The starting design is a 63-residue helical minibinder that lays its first and third helices against a mostly helical surface of its target, a DNA packaging protein.

Target sequence: MSISSLKTTVTDEELTSVRNFCKLDEGVEDELLRVWLLAARRNVMGEVGEQIDDFYDDNPVFQQAVWIEVFNHFNNRTTTSTAFLSYNRIERDDINSLKDDYRYALEQQQLKEATNDGA

Starting binder: SLLEFHRKLIIINSLMKDQNNPEKIEEAMRRAKELLAKTSEPFQRKVLEHILKRIKRIYKRLQ

Structure prediction before any mutation:
Amino acid sequence: MSISSLKTTVTDEELTSVRNFCKLDEGVEDELLRVWLLAARRNVMGEVGEQIDDFYDDNPVFQQAVWIEVFNHFNNRTTTSTAFLSYNRIERDDINSLKDDYRYALEQQQLKEATNDGA
Amino acid sequence: SLLEFHRKLIIINSLMKDQNNPEKIEEAMRRAKELLAKTSEPFQRKVLEHILKRIKRIYKRLQ
């Protein structure tokens, strides 16, 4: 999916998957979940980078960081402090890993452009 | 199970913070392989496979 699509579009399949991940058993409406999922994607991509259109394709670490952020919106008041800290630690670790990978991808893109510039 | 998975993942991620320490990177790889062998949930497996690829890349760089 493109960066533009990730900012605007959530599939029904992903809504089902994030419900299962977050264990939402209280009638949380699809439209509310869609809003928070899109917001979480924007937050994560904003921290990592948005200059490489396919960077987030097939990236389960990105999905986990996003879904944990969604979990925090719906469960932060009912989750114990220990469980909440574990999820926040995982999300932070995921974002830092994505930043490392993004920097590497940006460097590879720059090397490719430098090579082509010699034509 | 989900909480146990995340606790083990935190240990792996902590070892990987020192990317220039080959002993810690080797231990992270061992733990990630062990956790993957015990993990059947498809999404958790995808996350571990991605992390293991990253660990292997860091380890190659240290060689």

All structures and binding effects described here are computed predictions, not measurements.

On binder helix 1, H6, L9 and I10 gather around target I90, while N13 hydrogen-bonds to target D93. On helix 3, F43 rests against target F21, Q63, Q64 and W67; K46, V47 and H50 surround target P60; and R54 and R57 face the target's acidic D100 and D101. Each mutant is made from the best binder so far, called the parent.

With S14E/K56E, the binder is predicted to hold the target about as tightly as before. S14 only grazes target R89, whereas E14 forms a salt bridge with it, perhaps too exposed to water to add much. Position 56 makes no lasting contact either way. The parent stays.

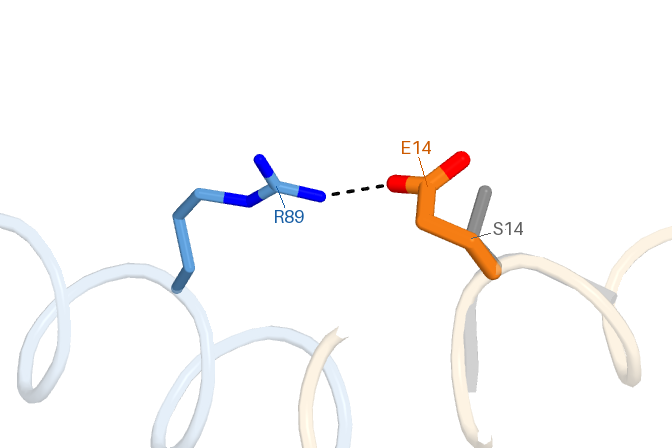
S14E beside target R89, with the old side chain gray, the new one orange and the target residue blue. The close-ups each come from a single predicted structure, whose polar contacts are dashed; only those that persist from model to model count as bonds in the text.

The H50Q mutant should bind far less avidly than the parent. H50 lies against target P60 and V61, and its ring may supply packing that a flexible amide cannot in this background. The mutant has no reliable placement, so its contacts are unknown.

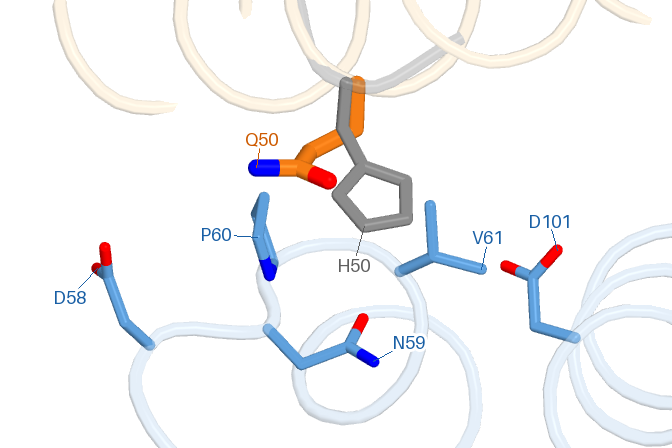
H50Q overlaid on the parent's pose, near target N59, P60 and V61.

For H6W/N13K, the computed result is a large loss relative to the parent, with no dependable pose. Tryptophan may be too bulky where H6 meets target Y87 and I90, and lysine may fail to reproduce the hydrogen bond from N13 to target D93, despite its complementary charge.

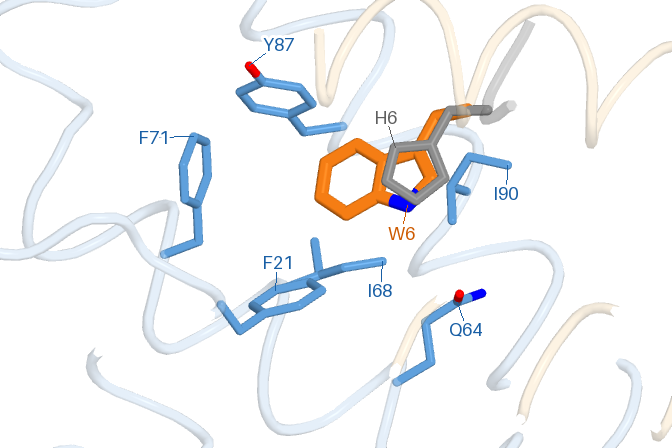
H6W among target Q64, I68, Y87 and I90.

Swapping in H6L/K46F/H50S/R54Y is expected to leave a much weaker binder. Its position is uncertain, but both histidine rings are gone, a neighbor of target P60 becomes bulkier, and tyrosine cannot replace the salt bridges from R54 to target D100 and D101.

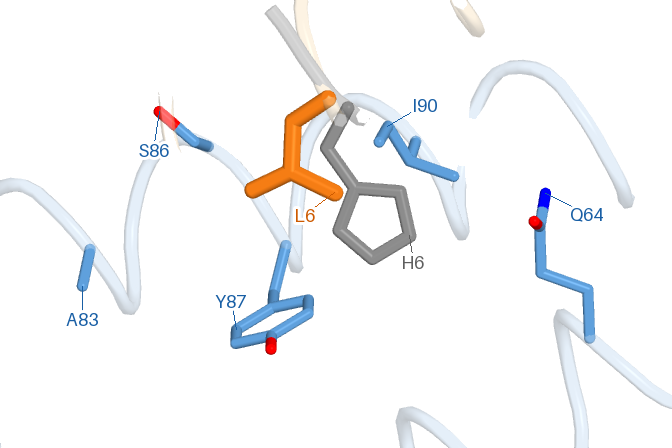
H6L near target S86, Y87 and I90.

With I10S/F43Q/V47Q/H50Y, the modelled complex seems far more loosely bound, and no clear arrangement emerges. Hydrophobic side chains that covered target I90, W67 and P60 all turn polar, which probably removes much of the benefit of burying those surfaces.

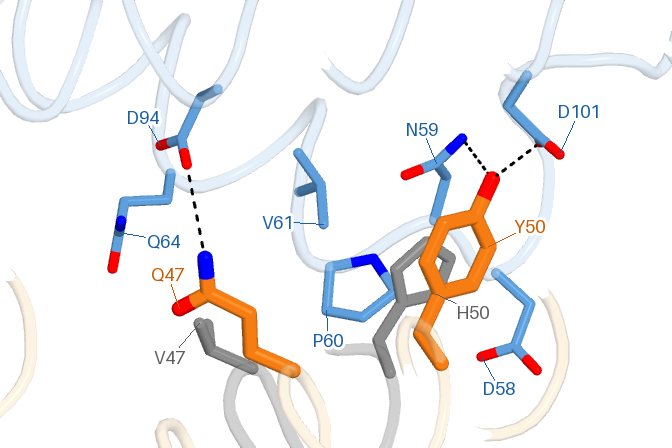
H50Y and V47Q near target P60, V61 and Q64.

With L9K/R57Y, the binder is predicted to grip less tightly. There is no trustworthy pose to inspect, but lysine brings a charge to where L9 touched target I90, and tyrosine gives up the salt bridge from R57 to target D101.

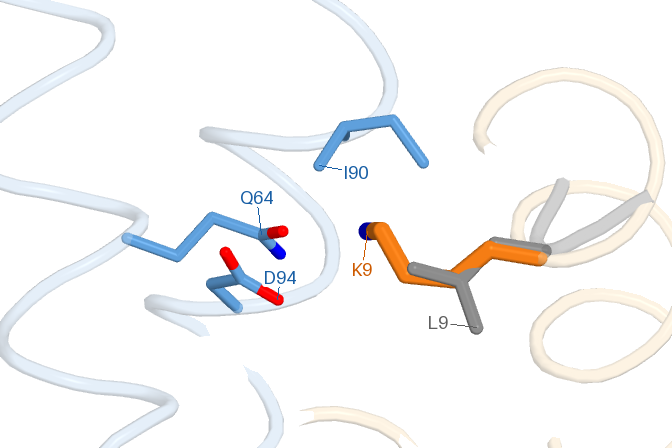
L9K overlaid on the parent's pose, near target Q64, I90 and D94.

The L9K/N13Q/S14M/K46L mutant should bind far less avidly than the parent, and its placement is unresolved. Charge beside target I90 is again a suspect, as is the longer amide facing target D93, though the changes near target R89 and P60 may also contribute.

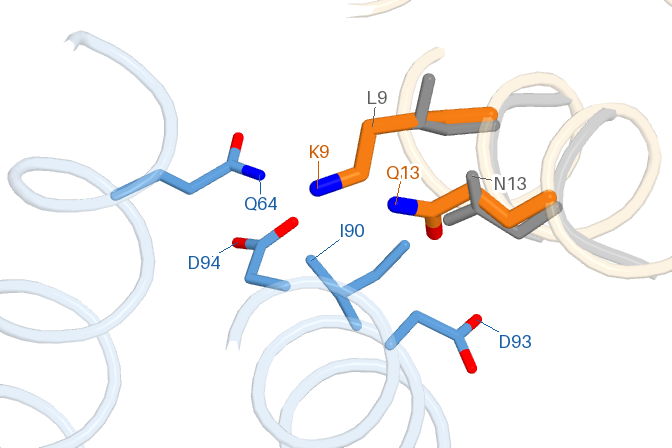
L9K and N13Q overlaid on the parent's pose, near target I90, D93 and D94.

For H6F, the predicted result is a gain over the parent. Phenylalanine keeps histidine's contacts with target Y87 and I90 and also reaches target Q64 and I68, suggesting that this largely hydrophobic pocket prefers a nonpolar ring. Elsewhere, binder L2 now touches target F21, and binder S14 hydrogen-bonds to target R89. H6F is carried forward.

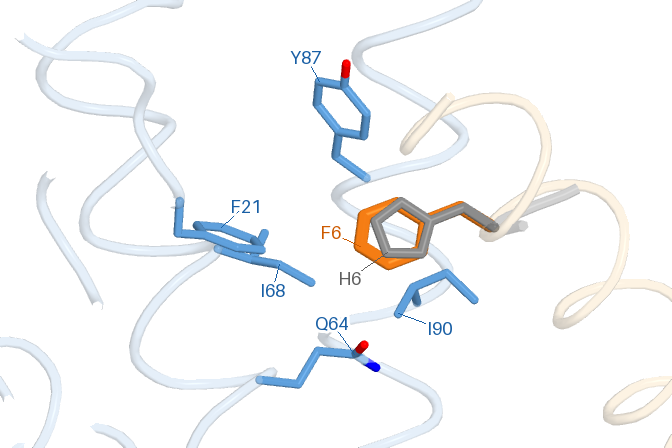
H6F among target Q64, I68, Y87 and I90.

Swapping in R7N/L9E/S14E/K46A should leave a much weaker binder. N7 hydrogen-bonds to target S86, E14 pairs with target R89, and A46 still touches target P60, although binder F43 loses its contact with that proline. E9 hydrogen-bonds to target Q64 but puts a carboxylate against target I90 and near target D94. Burial and repulsion of that charge plausibly outweigh the new bonds.

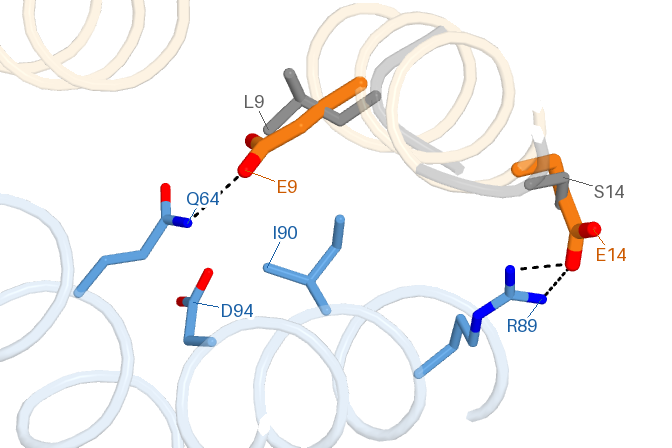
L9E and S14E with target Q64, R89, I90 and D94.

With F5I/R7E, the modelled complex seems more tightly bound. The mutated residues' contacts do not explain why: I5 loses a faint touch on target Q64, and E7 merely brushes target T82 and S86, as R7 did. The benefit may be indirect, since binder L2 now meets target Y87 and binder Q44 hydrogen-bonds to target Q64. Both mutations join the parent.

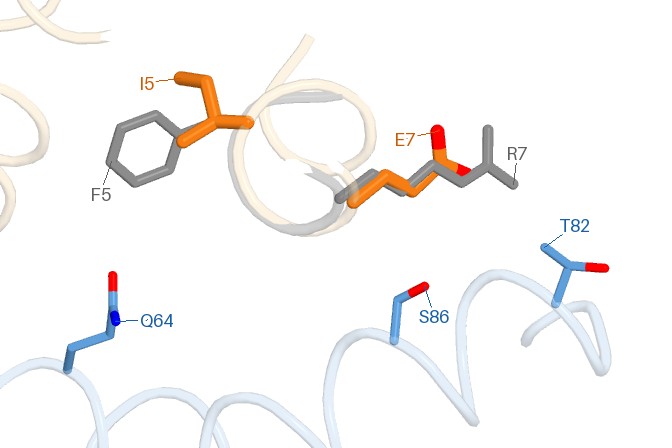
R7E and F5I near target Q64, T82 and S86.

With F6H/K46W/V47M/R54K, the binder is predicted to hold far less tightly and cannot be placed reliably. Restoring histidine undoes a favorable mutation, while larger side chains may crowd target P60, and lysine may not match arginine's bonding to target S97, D100 and D101.

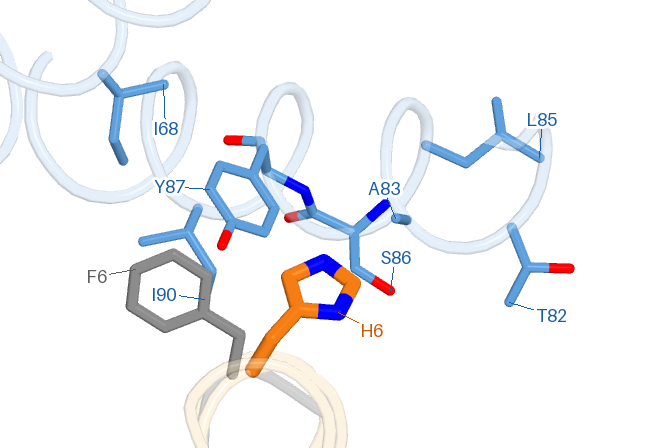
F6H overlaid on the parent's pose, near target I68, Y87 and I90.

The F6R/F43H mutant should bind much less avidly than the parent. No convincing pose is found, but a charge near target I68 and I90 and a smaller, polar ring near target F21 and W67 both seem poor matches for hydrophobic sites.

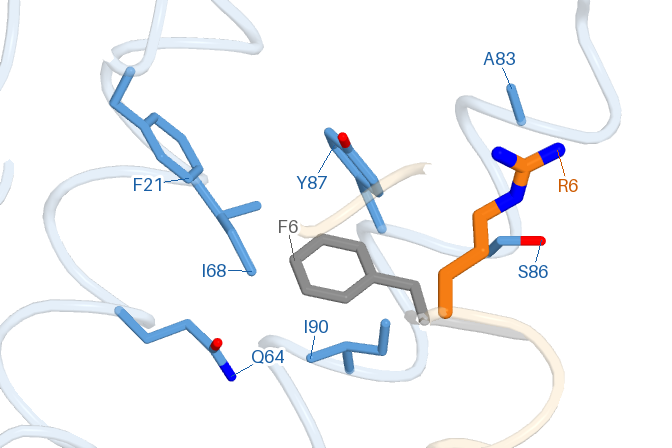
F6R among target Q64, I68, Y87 and I90.

For L2Q/M16L/K46A/H50Q, the computed result is a gain over the parent. Q2 stays against target F21 and hydrogen-bonds to target Y87, A46 keeps the contact with target P60, and position 16 remains off the interface. Q50 leaves target P60 but still touches target V61, hydrogen-bonding to its backbone and to target N59.

Nearby, binder Q19 and R54 add contacts with target D100, and binder R57 meets target Y104. In exchange, binder Q44 loses its bond to target Q64, and R54 its bonds to target S97 and D101. H50Q alone was strongly unfavorable in the starting design, so its effect appears to depend on context. All four mutations are kept, and none can take sole credit.

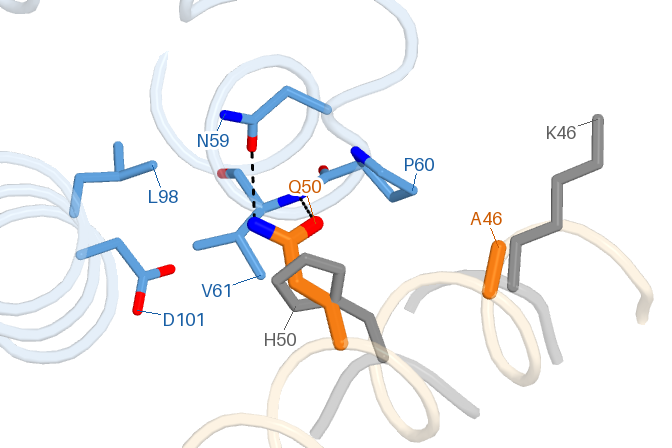
H50Q and K46A near target N59, P60 and V61.

Swapping in F6L/I10V/F43V/I58M is expected to leave a far weaker binder. L6 no longer reaches target Q64 or I68, V10 loses target S86, and V43 only skims target Q63. Binder Q19 also loses its bond to target D100, while position 58 stays out of contact. The smaller side chains probably leave the interface underfilled.

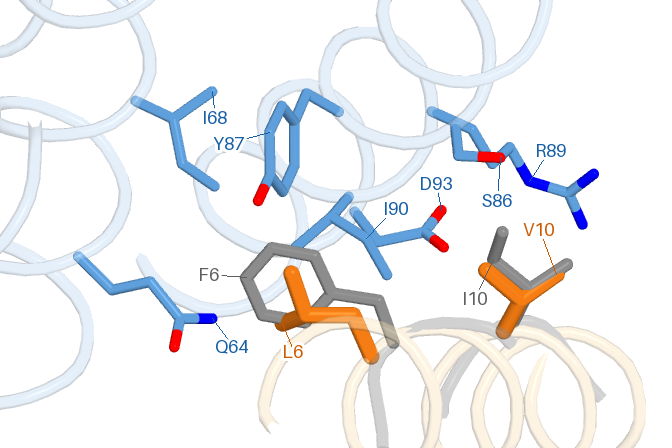
F6L and I10V with target I68, S86, Y87 and I90.

With F43I, the modelled complex seems more loosely bound. Phenylalanine spans target F21, P60, Q63, Q64 and W67, whereas isoleucine only grazes Q63 and W67. Hydrophobicity alone appears insufficient here without the ring's reach and flat face.

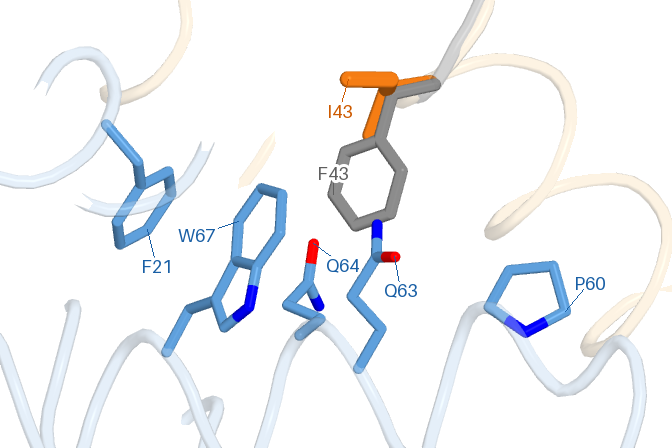
F43I among target F21, P60, Q63, Q64 and W67.

With L3M, the binder is predicted to bind about as tightly as the parent. Leucine touches target A83, and methionine extends to target S86 and Y87 as well, but the cost of ordering its flexible chain may offset the added contact. L3 stays.

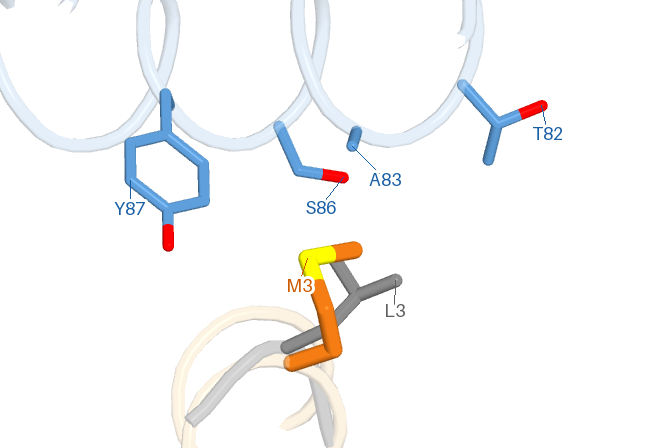
L3M near target A83, S86 and Y87.

The best design overall is therefore L2Q/F5I/H6F/R7E/M16L/K46A/H50Q, predicted to bind far better than the start, with a confidently modelled interface.

Final binder: SQLEIFEKLIIINSLLKDQNNPEKIEEAMRRAKELLAKTSEPFQRAVLEQILKRIKRIYKRLQ

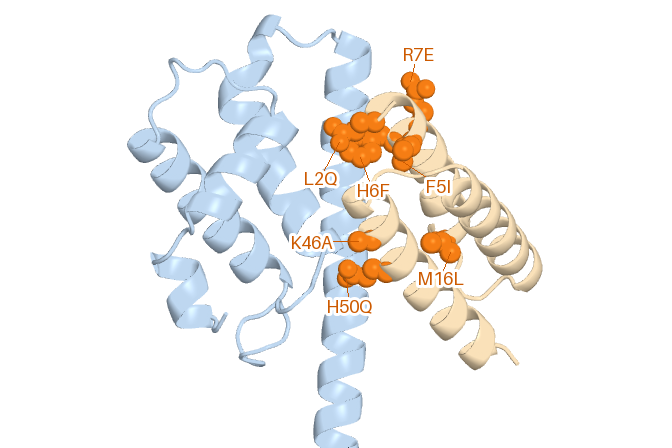
The final complex, with the target pale blue, the binder pale orange and side chains that differ from the start as orange spheres.

Against this target, the predictions favor phenylalanine at binder positions 6 and 43, the first against target I68, Y87 and I90, the second against target F21 and W67. Single mutations support both choices. Evidence from combined mutations, which is less direct, favors hydrophobic L9, I10 and V47 around them, N13 facing target D93, and arginines 54 and 57 facing target D100 and D101. Glutamines at binder positions 2 and 50 offer hydrogen bonds, though Q50 is favored only in company with other changes. The things to avoid are smaller or more polar replacements for either phenylalanine, charge at binder position 9, and trading hydrophobic packing for extra polar bonds.